# Substitutions in a minibinder against a Eubacteriales NAD(+) diphosphatase

Target sequence: MPVVEVLVVNEFNEILLLKQNYISEKKWTVVSGYMVEGETVEEAVAREVKEETGQIVYRCQYVSSYYFEPKQLIMIGFIAFVKKSQFADSDEVDDLKWYKIDEVEEVIARENNCSGMHFDMCKHFLENTII

Starting binder: SEYEEKARRMLEIYDRIEEEAREAFREINSIDELKEAFRELYKELKEELNEVIEEDSPLDPEEIEELKESREQYLFLMEAFKKQLLRQKRRELQ

Here is the predicted structure of the unmutated complex.
């Protein structure tokens, strides 16, 4: 099943990052997860964002995809737009924080995902939202 | 080639540790114990992938960077896979 990787953005142009200490080292990451059977990619994006953060997606935008040949897997990058709301309690996520766009490069470590996709998603968002 | 040999070994490492995670999933019925097993498997995956990349070899810098990119993708996939298994275990226990 494909994997979605989602950069969550609110109406104040803040990016949502999260920590999942039981899965990886104590680093910030973005919303991600495998698609499940019977959903569209847009449905997977909305589901993952809600399950991990409690945020409700009202629009998403495809950014890029990457084919990881050794596992024959497609990884699909999206920007998801939400209205800033309270975080939901989740035992999957240890911490959630909104960051201003000008802070994101310092915070997003290349090691926590497909590093090029993370930075490409952030750069694409900055170019289309702030210009 | 030496690049292809290292890439093959990294895939074999990932596939073995993925199977170990599936075995832990089948054998452990405590979420906290399963999380701890998954943390140890992730650490093992990272260490073994690093060892393959760091072995002295006649690879050029571009090839080494490609292996490092693959390492990051394997680590990302293991994170996503463990999350999927933990959600499944929670459903089975509830």
């Amino acid at each position: 099943m494909p994997v979605v990787e989602v950069l969550v953005v609110n109406e104040f142009n803040e990016i949502l990052l999260l920590k999942q200490n039981y899965i990886s080292e104590k680093k910030w990451t973005v919303v991600s997860g495998y698609m499940v059977e019977g959903e569209t990619v847009e449905e997977a994006v909305a589901r993952e964002v809600k399950e991990e953060t409690g945020q409700i997606v009202y629009r998403c935008q495809y950014v890029s995809s990457y084919y990881f040949e050794p596992k024959q897997l497609i990884m699909i990058g999206f920007i998801a737009f939400v209205k800033k709301s309270q975080f939901a309690d989740s035992d999957e996520v240890d911490d959630l924080k909104w960051y201003k766009i000008d802070e994101v490069e310092e915070v997003i470590a290349r090691e926590n995902n497909c590093s090029g996709m993370h930075f490409d998603m952030c750069k694409h968002f900055l170019e289309n939202t702030i210009i | 080639s030496e690049y292809e040999e290292k890439a093959r070994r990294m895939l074999e490492i990932y596939d073995r540790i993925e199977e170990e995670a599936r075995e832990a999933f089948r054998e452990i019925n405590s979420i906290d114990e399963l999380k701890e097993a998954f943390r140890e498997l992730y650490k093992e995956l990272k260490e073994e992938l690093n060892e393959v990349i760091e072995e002295d070899s006649p690879l050029d810098p571009e090839e080494i960077e490609e292996l490092k990119e693959s390492r990051e993708q394997y680590l990302f996939l293991m994170e996503a896979f463990k999350k999927q298994l933990l959600r499944q275990k929670r459903r089975e226990l509830q």

All structures and binding outcomes here are computed predictions rather than measurements.

## F76L and K83H

Q: Do F76L and K83H make the starting design a better or a worse binder?

A: Neither; predicted binding stays comparable, so the start remains the incumbent. In the binder's third helix, Leu76 keeps phenylalanine's contact with target Ser32 but trades Val3 and Met75 for Glu5. His83 hydrogen-bonds to target Glu52, whereas lysine forms a salt bridge there and bonds to the Ser32 backbone. The pose also shifts, and gains and losses may cancel.

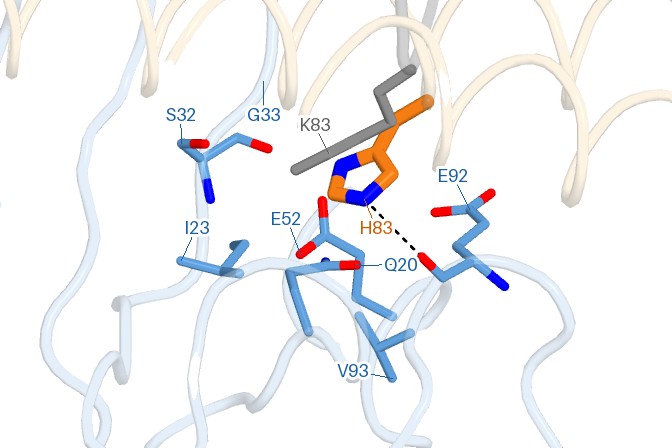
K83H near target Ser32, Glu52 and Glu92, with the old side chain gray, the new one orange and target residues blue. Only one of the repeated predictions is pictured each time, with dashes for its possible hydrogen bonds; the description keeps to bonds found in a majority of the models.

## E72N and F76L

Q: Is binding to the target enhanced by the E72N/F76L mutant?

A: Yes, predicted binding is enhanced, and this mutant becomes the incumbent. Binder Glu72 only grazes target Asn113, whereas Asn72 rests against Asn113 and Cys114 and hydrogen-bonds to the Cys114 backbone. A short, neutral amide plausibly suits this stretch better than a carboxylate. Leu76 again meets target Glu5. F76L brings no net gain alongside K83H, which hints at Asn72 without isolating it.

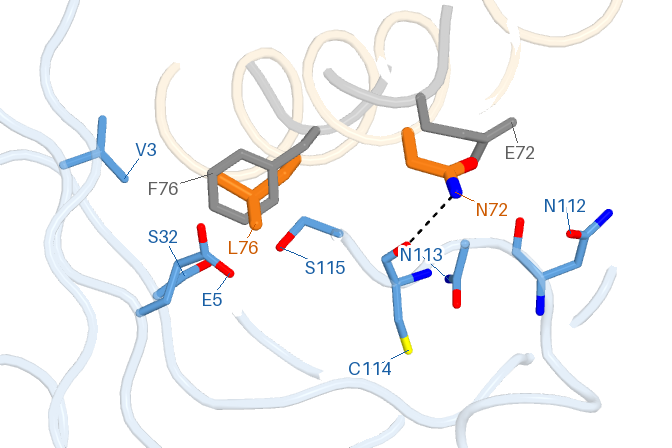
E72N and F76L beside target Val3, Glu5, Asn113 and Cys114.

## Q73I and E79L

Q: Can Q73I with E79L be regarded as beneficial for engaging the target?

A: No, the pair is predicted to be severely detrimental, and no reliable complex emerges. In the incumbent, binder Gln73 lies against target Tyr66 and Phe68, while Glu79 only brushes Gln20 and Tyr22. Isoleucine branches close to the backbone and may fit those rings less well than flexible glutamine, though Leu79 could also contribute.

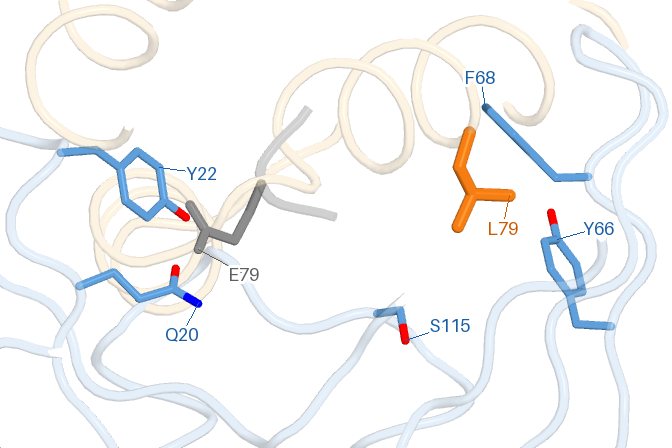
E79L laid onto the incumbent's pose, near target Gln20 and Tyr22.

## Q73V and R87Y

Q: Pick the right word for the Q73V/R87Y mutant's binding: stronger or weaker?

A: Much weaker in the prediction, again without a dependable pose. Valine shortens the side chain facing target Tyr66 and Phe68. Tyrosine removes the charge with which binder Arg87, late in the third helix, pairs with target Glu48, Glu51, Glu52 and Glu92. Either substitution could explain the loss.

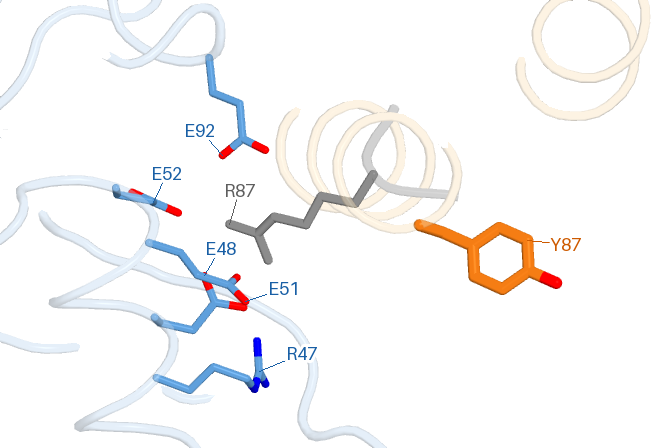
R87Y overlaid on the incumbent's pose, among target Glu48, Glu51, Glu52 and Glu92.

## Q73T and K83I

Q: Do Q73T and K83I weaken or strengthen binding?

A: They are predicted to weaken it greatly, leaving the binder's placement uncertain. Isoleucine cannot reproduce binder Lys83's salt bridge to target Glu52 or its hydrogen bond to Ser32. Threonine is polar, but like isoleucine and valine it is beta-branched, a shape that helices disfavor. This suggests that position 73 tolerates such branching poorly, although each test includes a second substitution.

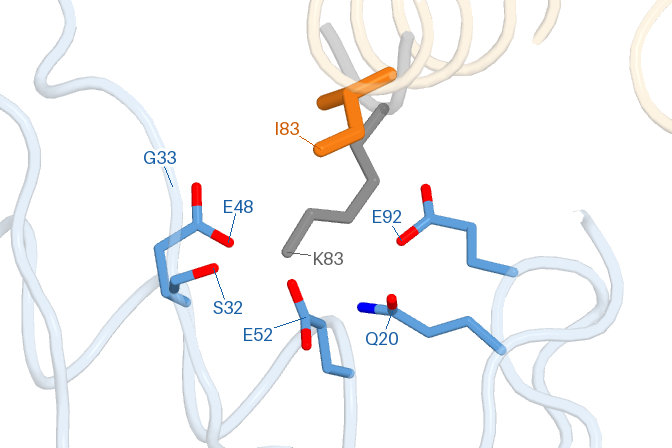
K83I placed on the incumbent's pose, near target Ser32 and Glu52.

## E69R and E79A

Q: Do E69R and E79A turn the incumbent into a better or a worse binder?

A: A better one, by prediction, and it becomes the incumbent, also carrying E72N and F76L. In the third helix, Arg69 reaches target Met117, replacing glutamate's contacts with Ser115 and the Gly116 backbone. Small Ala79 settles against target Ile23, where glutamate only skims Gln20 and Tyr22.

Binder Lys46 and Asn50 now engage target Asn112, and binder Ser70 meets Phe68, although hydrogen bonds to the target's Asn21 and Cys114 backbones disappear. Removing acidic side chains may also help against this glutamate-rich target, but the credit cannot be divided.

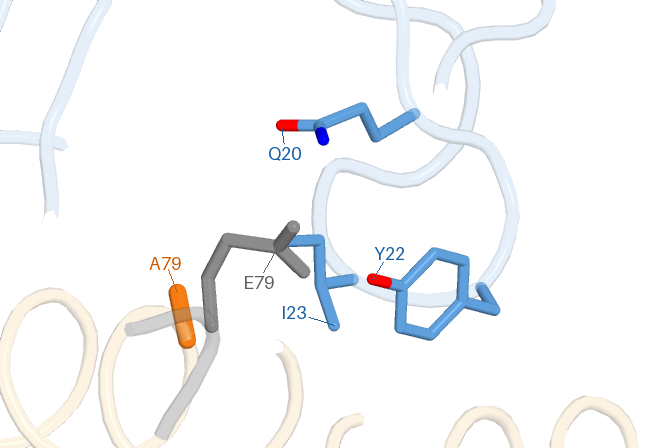
E79A beside target Gln20, Tyr22 and Ile23.

## L11K and R69Q

Q: Does the L11K/R69Q mutant show enhanced binding?

A: No, predicted binding is diminished. In the first helix, binder Leu11 covers target Pro70, which lysine scarcely reaches. Gln69 loses arginine's contact with target Met117 and finds no lasting partner. Both substitutions give up contact with nonpolar residues, a plausible cost that new contacts elsewhere apparently fail to repay.

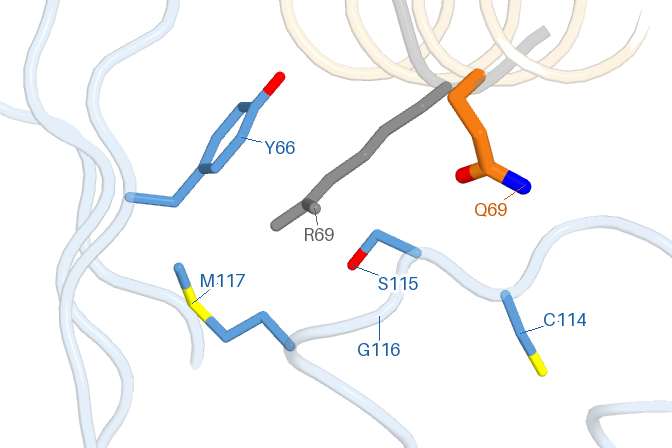
R69Q near target Ser115, Gly116 and Met117.

## F38Y and Y74S

Q: Are F38Y and Y74S beneficial for engaging the target?

A: No, they are expected to be strongly detrimental. Binder Tyr74 lies against target Phe68 and Lys71, whereas serine only just reaches Phe68, and binder Ser70 loses that ring too. Position 38, in the second helix, grazes target Tyr22 with either side chain. Losing the broad aromatic surface at 74 is therefore the likelier cause.

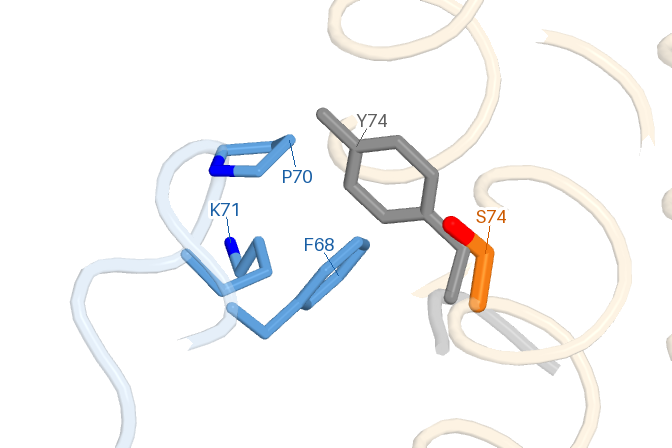
Y74S beside target Phe68, Pro70 and Lys71.

## L75F and Q84E

Q: Which word fits the L75F/Q84E mutant's binding: stronger or weaker?

A: Far weaker, as modelled. Binder Leu75 sits against target Asn112, but the bulkier phenylalanine makes only glancing contact. Binder Lys46 and Asn50 also lose Asn112, and Arg69 loses target Met117, suggesting that this whole edge loosens. Position 84 stays marginal, moving from target Tyr34 toward Val36, though its new negative charge may matter.

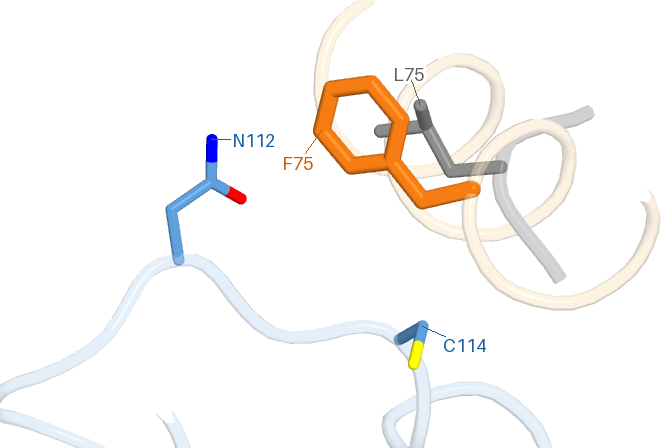
L75F near target Asn112 and Cys114.

## L75S and R87Q

Q: Is binding weakened or strengthened by L75S and R87Q?

A: It is sharply weakened in the prediction. Binder Ser75 has no persistent contact, and the surrounding contacts with target Asn112 and Met117 vanish as they do with phenylalanine. Leucine's intermediate size may be what fits. Meanwhile, neutral Gln87 forfeits arginine's salt bridges to target Glu48, Glu51 and Glu92, so both sites may contribute.

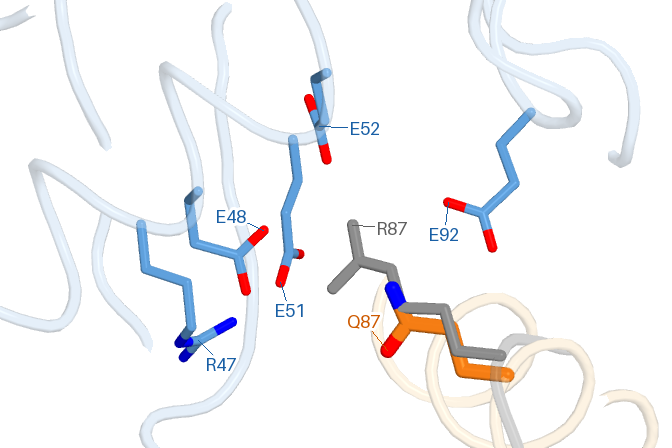
R87Q among target Glu48, Glu51 and Glu92.

## K35R and R87Y

Q: Would you judge the K35R/R87Y mutant a better or a worse binder?

A: A much worse predicted binder. In the second helix, Arg35 exchanges lysine's hydrogen bond to the target Asp91 backbone for contacts with Asn21 and Tyr22 and a salt bridge to Glu92. Tyr87 touches target Glu92 but cannot form salt bridges, and binder Arg69 loses Met117. Every mutant lacking Arg87 fares badly, suggesting that its charge matters despite the nearby positive target Arg47.

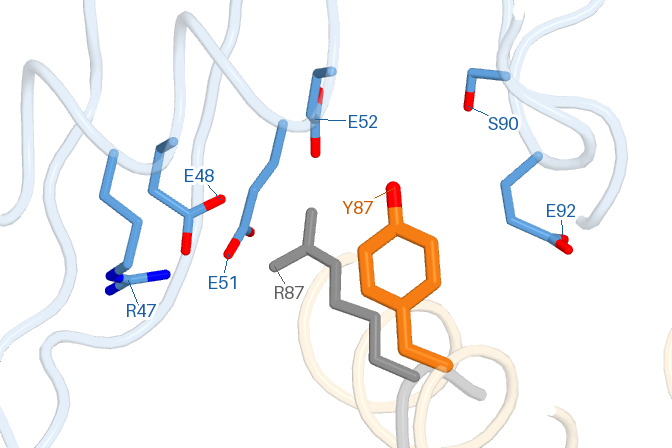
R87Y near target Arg47, Glu48, Glu51 and Glu92.

## R39I and F81Y

Q: Do R39I and F81Y enhance binding?

A: No, computed binding is essentially unaltered, and the incumbent stays. Binder Ile39 leans on target Tyr22 just as arginine does, so this second-helix contact seems not to need a charge. Position 81 remains at the fringe of target Tyr34 with or without a hydroxyl. Binder Leu77 gains contact with Tyr34, to no evident benefit.

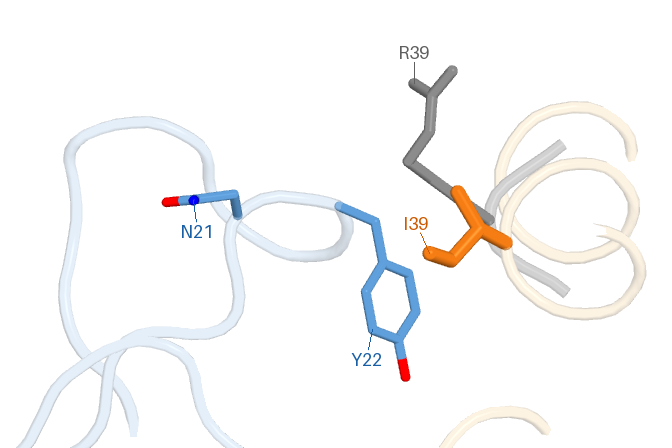
R39I beside target Asn21 and Tyr22.

## K82E and Q84M

Q: Can K82E and Q84M be considered beneficial?

A: No, they are predicted to be highly detrimental, with no trustworthy docking arrangement. In the incumbent, binder Lys82 rests against target Tyr22, and Gln84 hardly meets Tyr34. Glutamate at 82 shortens the side chain and reverses its charge beside Lys83 and Arg87, which face acidic target residues. Repulsion is plausible, but Met84 cannot be excluded as a cause.

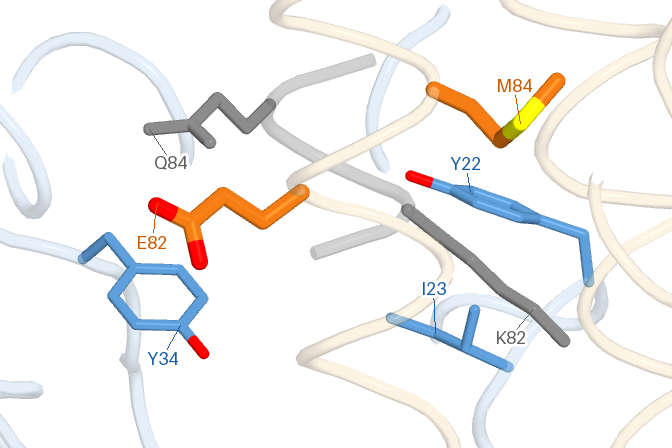
K82E and Q84M superimposed on the incumbent's pose, near target Tyr22, Ile23 and Tyr34.

## K35V and S70D

Q: Is the K35V/S70D mutant's binding stronger or weaker?

A: Weaker, according to the prediction. Binder Val35 touches target Tyr22 but cannot make lysine's hydrogen bond to the Asp91 backbone. Asp70 retains serine's contact with target Phe68, placing a negative charge beside a nonpolar ring. Binder Lys46, Asn50 and Arg71 also lose interactions with target Asn112, apparently outweighing Arg39's new backbone hydrogen bonds.

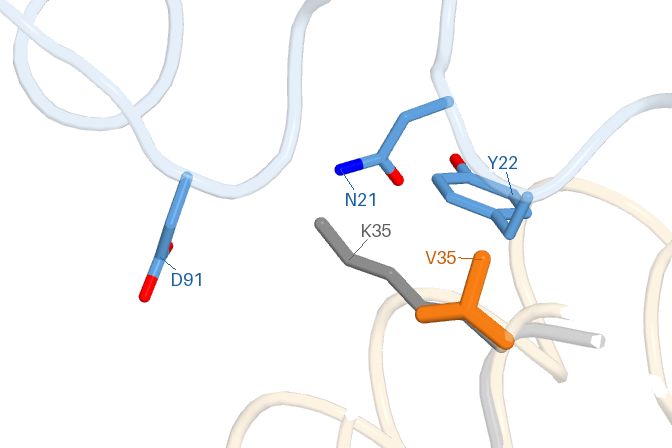
K35V near target Asn21, Tyr22 and Asp91.

## R39N and K43Q

Q: Do R39N and K43Q weaken or strengthen the interaction?

A: Neither; predicted binding holds steady, and the incumbent is retained. Binder Asn39 preserves the contact with target Tyr22, further suggesting that this position is permissive. One helical turn away, Gln43 hydrogen-bonds to the Tyr22 backbone, where lysine has no regular partner. An added hydrogen bond need not help, perhaps because it replaces bonds to water.

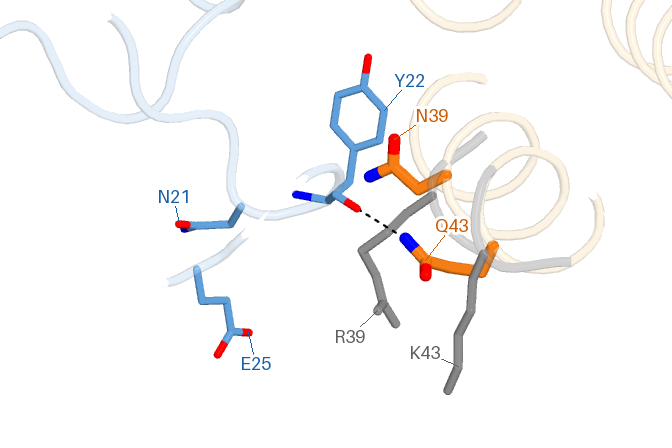
R39N and K43Q around target Asn21, Tyr22 and Glu25.

## K35R and A80I

Q: Do K35R and A80I yield a better or a worse binder?

A: Neither; it is predicted to be comparable, so neither substitution is carried forward. Binder Arg35 forms a salt bridge with target Asp91 in place of lysine's backbone hydrogen bond. Ile80 extends alanine's contact with target Gly33 and Tyr34 to Val3 and Ser32, while binder Ser70 loses Phe68. Since K35R is tolerated here, R87Y is the likelier cause of the K35R/R87Y mutant's decline.

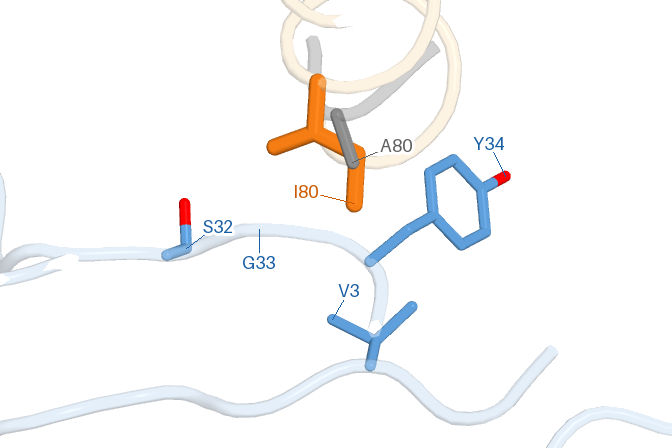
A80I against target Val3, Ser32, Gly33 and Tyr34.

## The resulting design

The best design carries E69R, E72N, F76L and E79A. It is predicted to bind far better than the start, with a confidently modelled interface.

Final binder: SEYEEKARRMLEIYDRIEEEAREAFREINSIDELKEAFRELYKELKEELNEVIEEDSPLDPEEIEELKRSRNQYLLLMAAFKKQLLRQKRRELQ

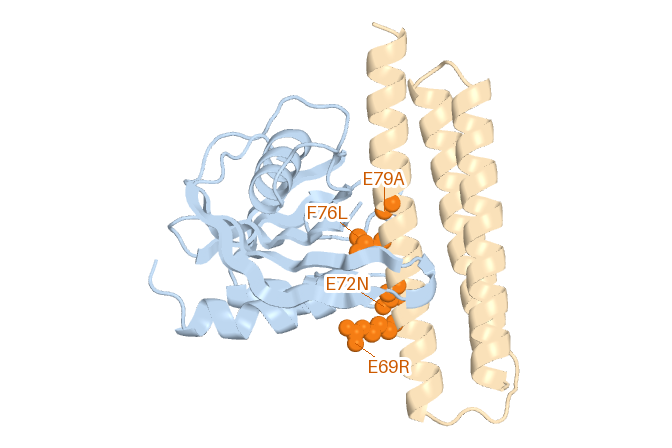
The final complex, with the target pale blue, the binder pale orange and the side chains of E69R, E72N, F76L and E79A as orange spheres.

## What this target wants

The predictions favor a binder whose third helix carries most of the interface, although paired substitutions make each position's role an inference. Binder Gln73, Tyr74 and Leu77 cover the largely nonpolar patch around target Phe68, which seems to want an unbranched side chain at 73 and a large ring at 74. Further along, positive Lys83 and Arg87 meet the target's glutamate cluster, Arg90 pairs with Asp91, and Lys82 rests on Tyr22.

Around target Asn112 to Met117, the favored binder residues are long Arg69, neutral Asn72 and medium-sized Leu75 and Leu76, supported by Lys46 and Asn50. Small Ala79 suits target Ile23, and nonpolar Leu11 suits target Pro70. Binder position 39 accepts varied chemistry, 35 tolerates lysine or arginine, and 80 has room for isoleucine.

The predictions argue against beta-branching at binder position 73, shrinking 74, resizing 75, neutralizing 87, and introducing acidic residues at 70, 82 or 84.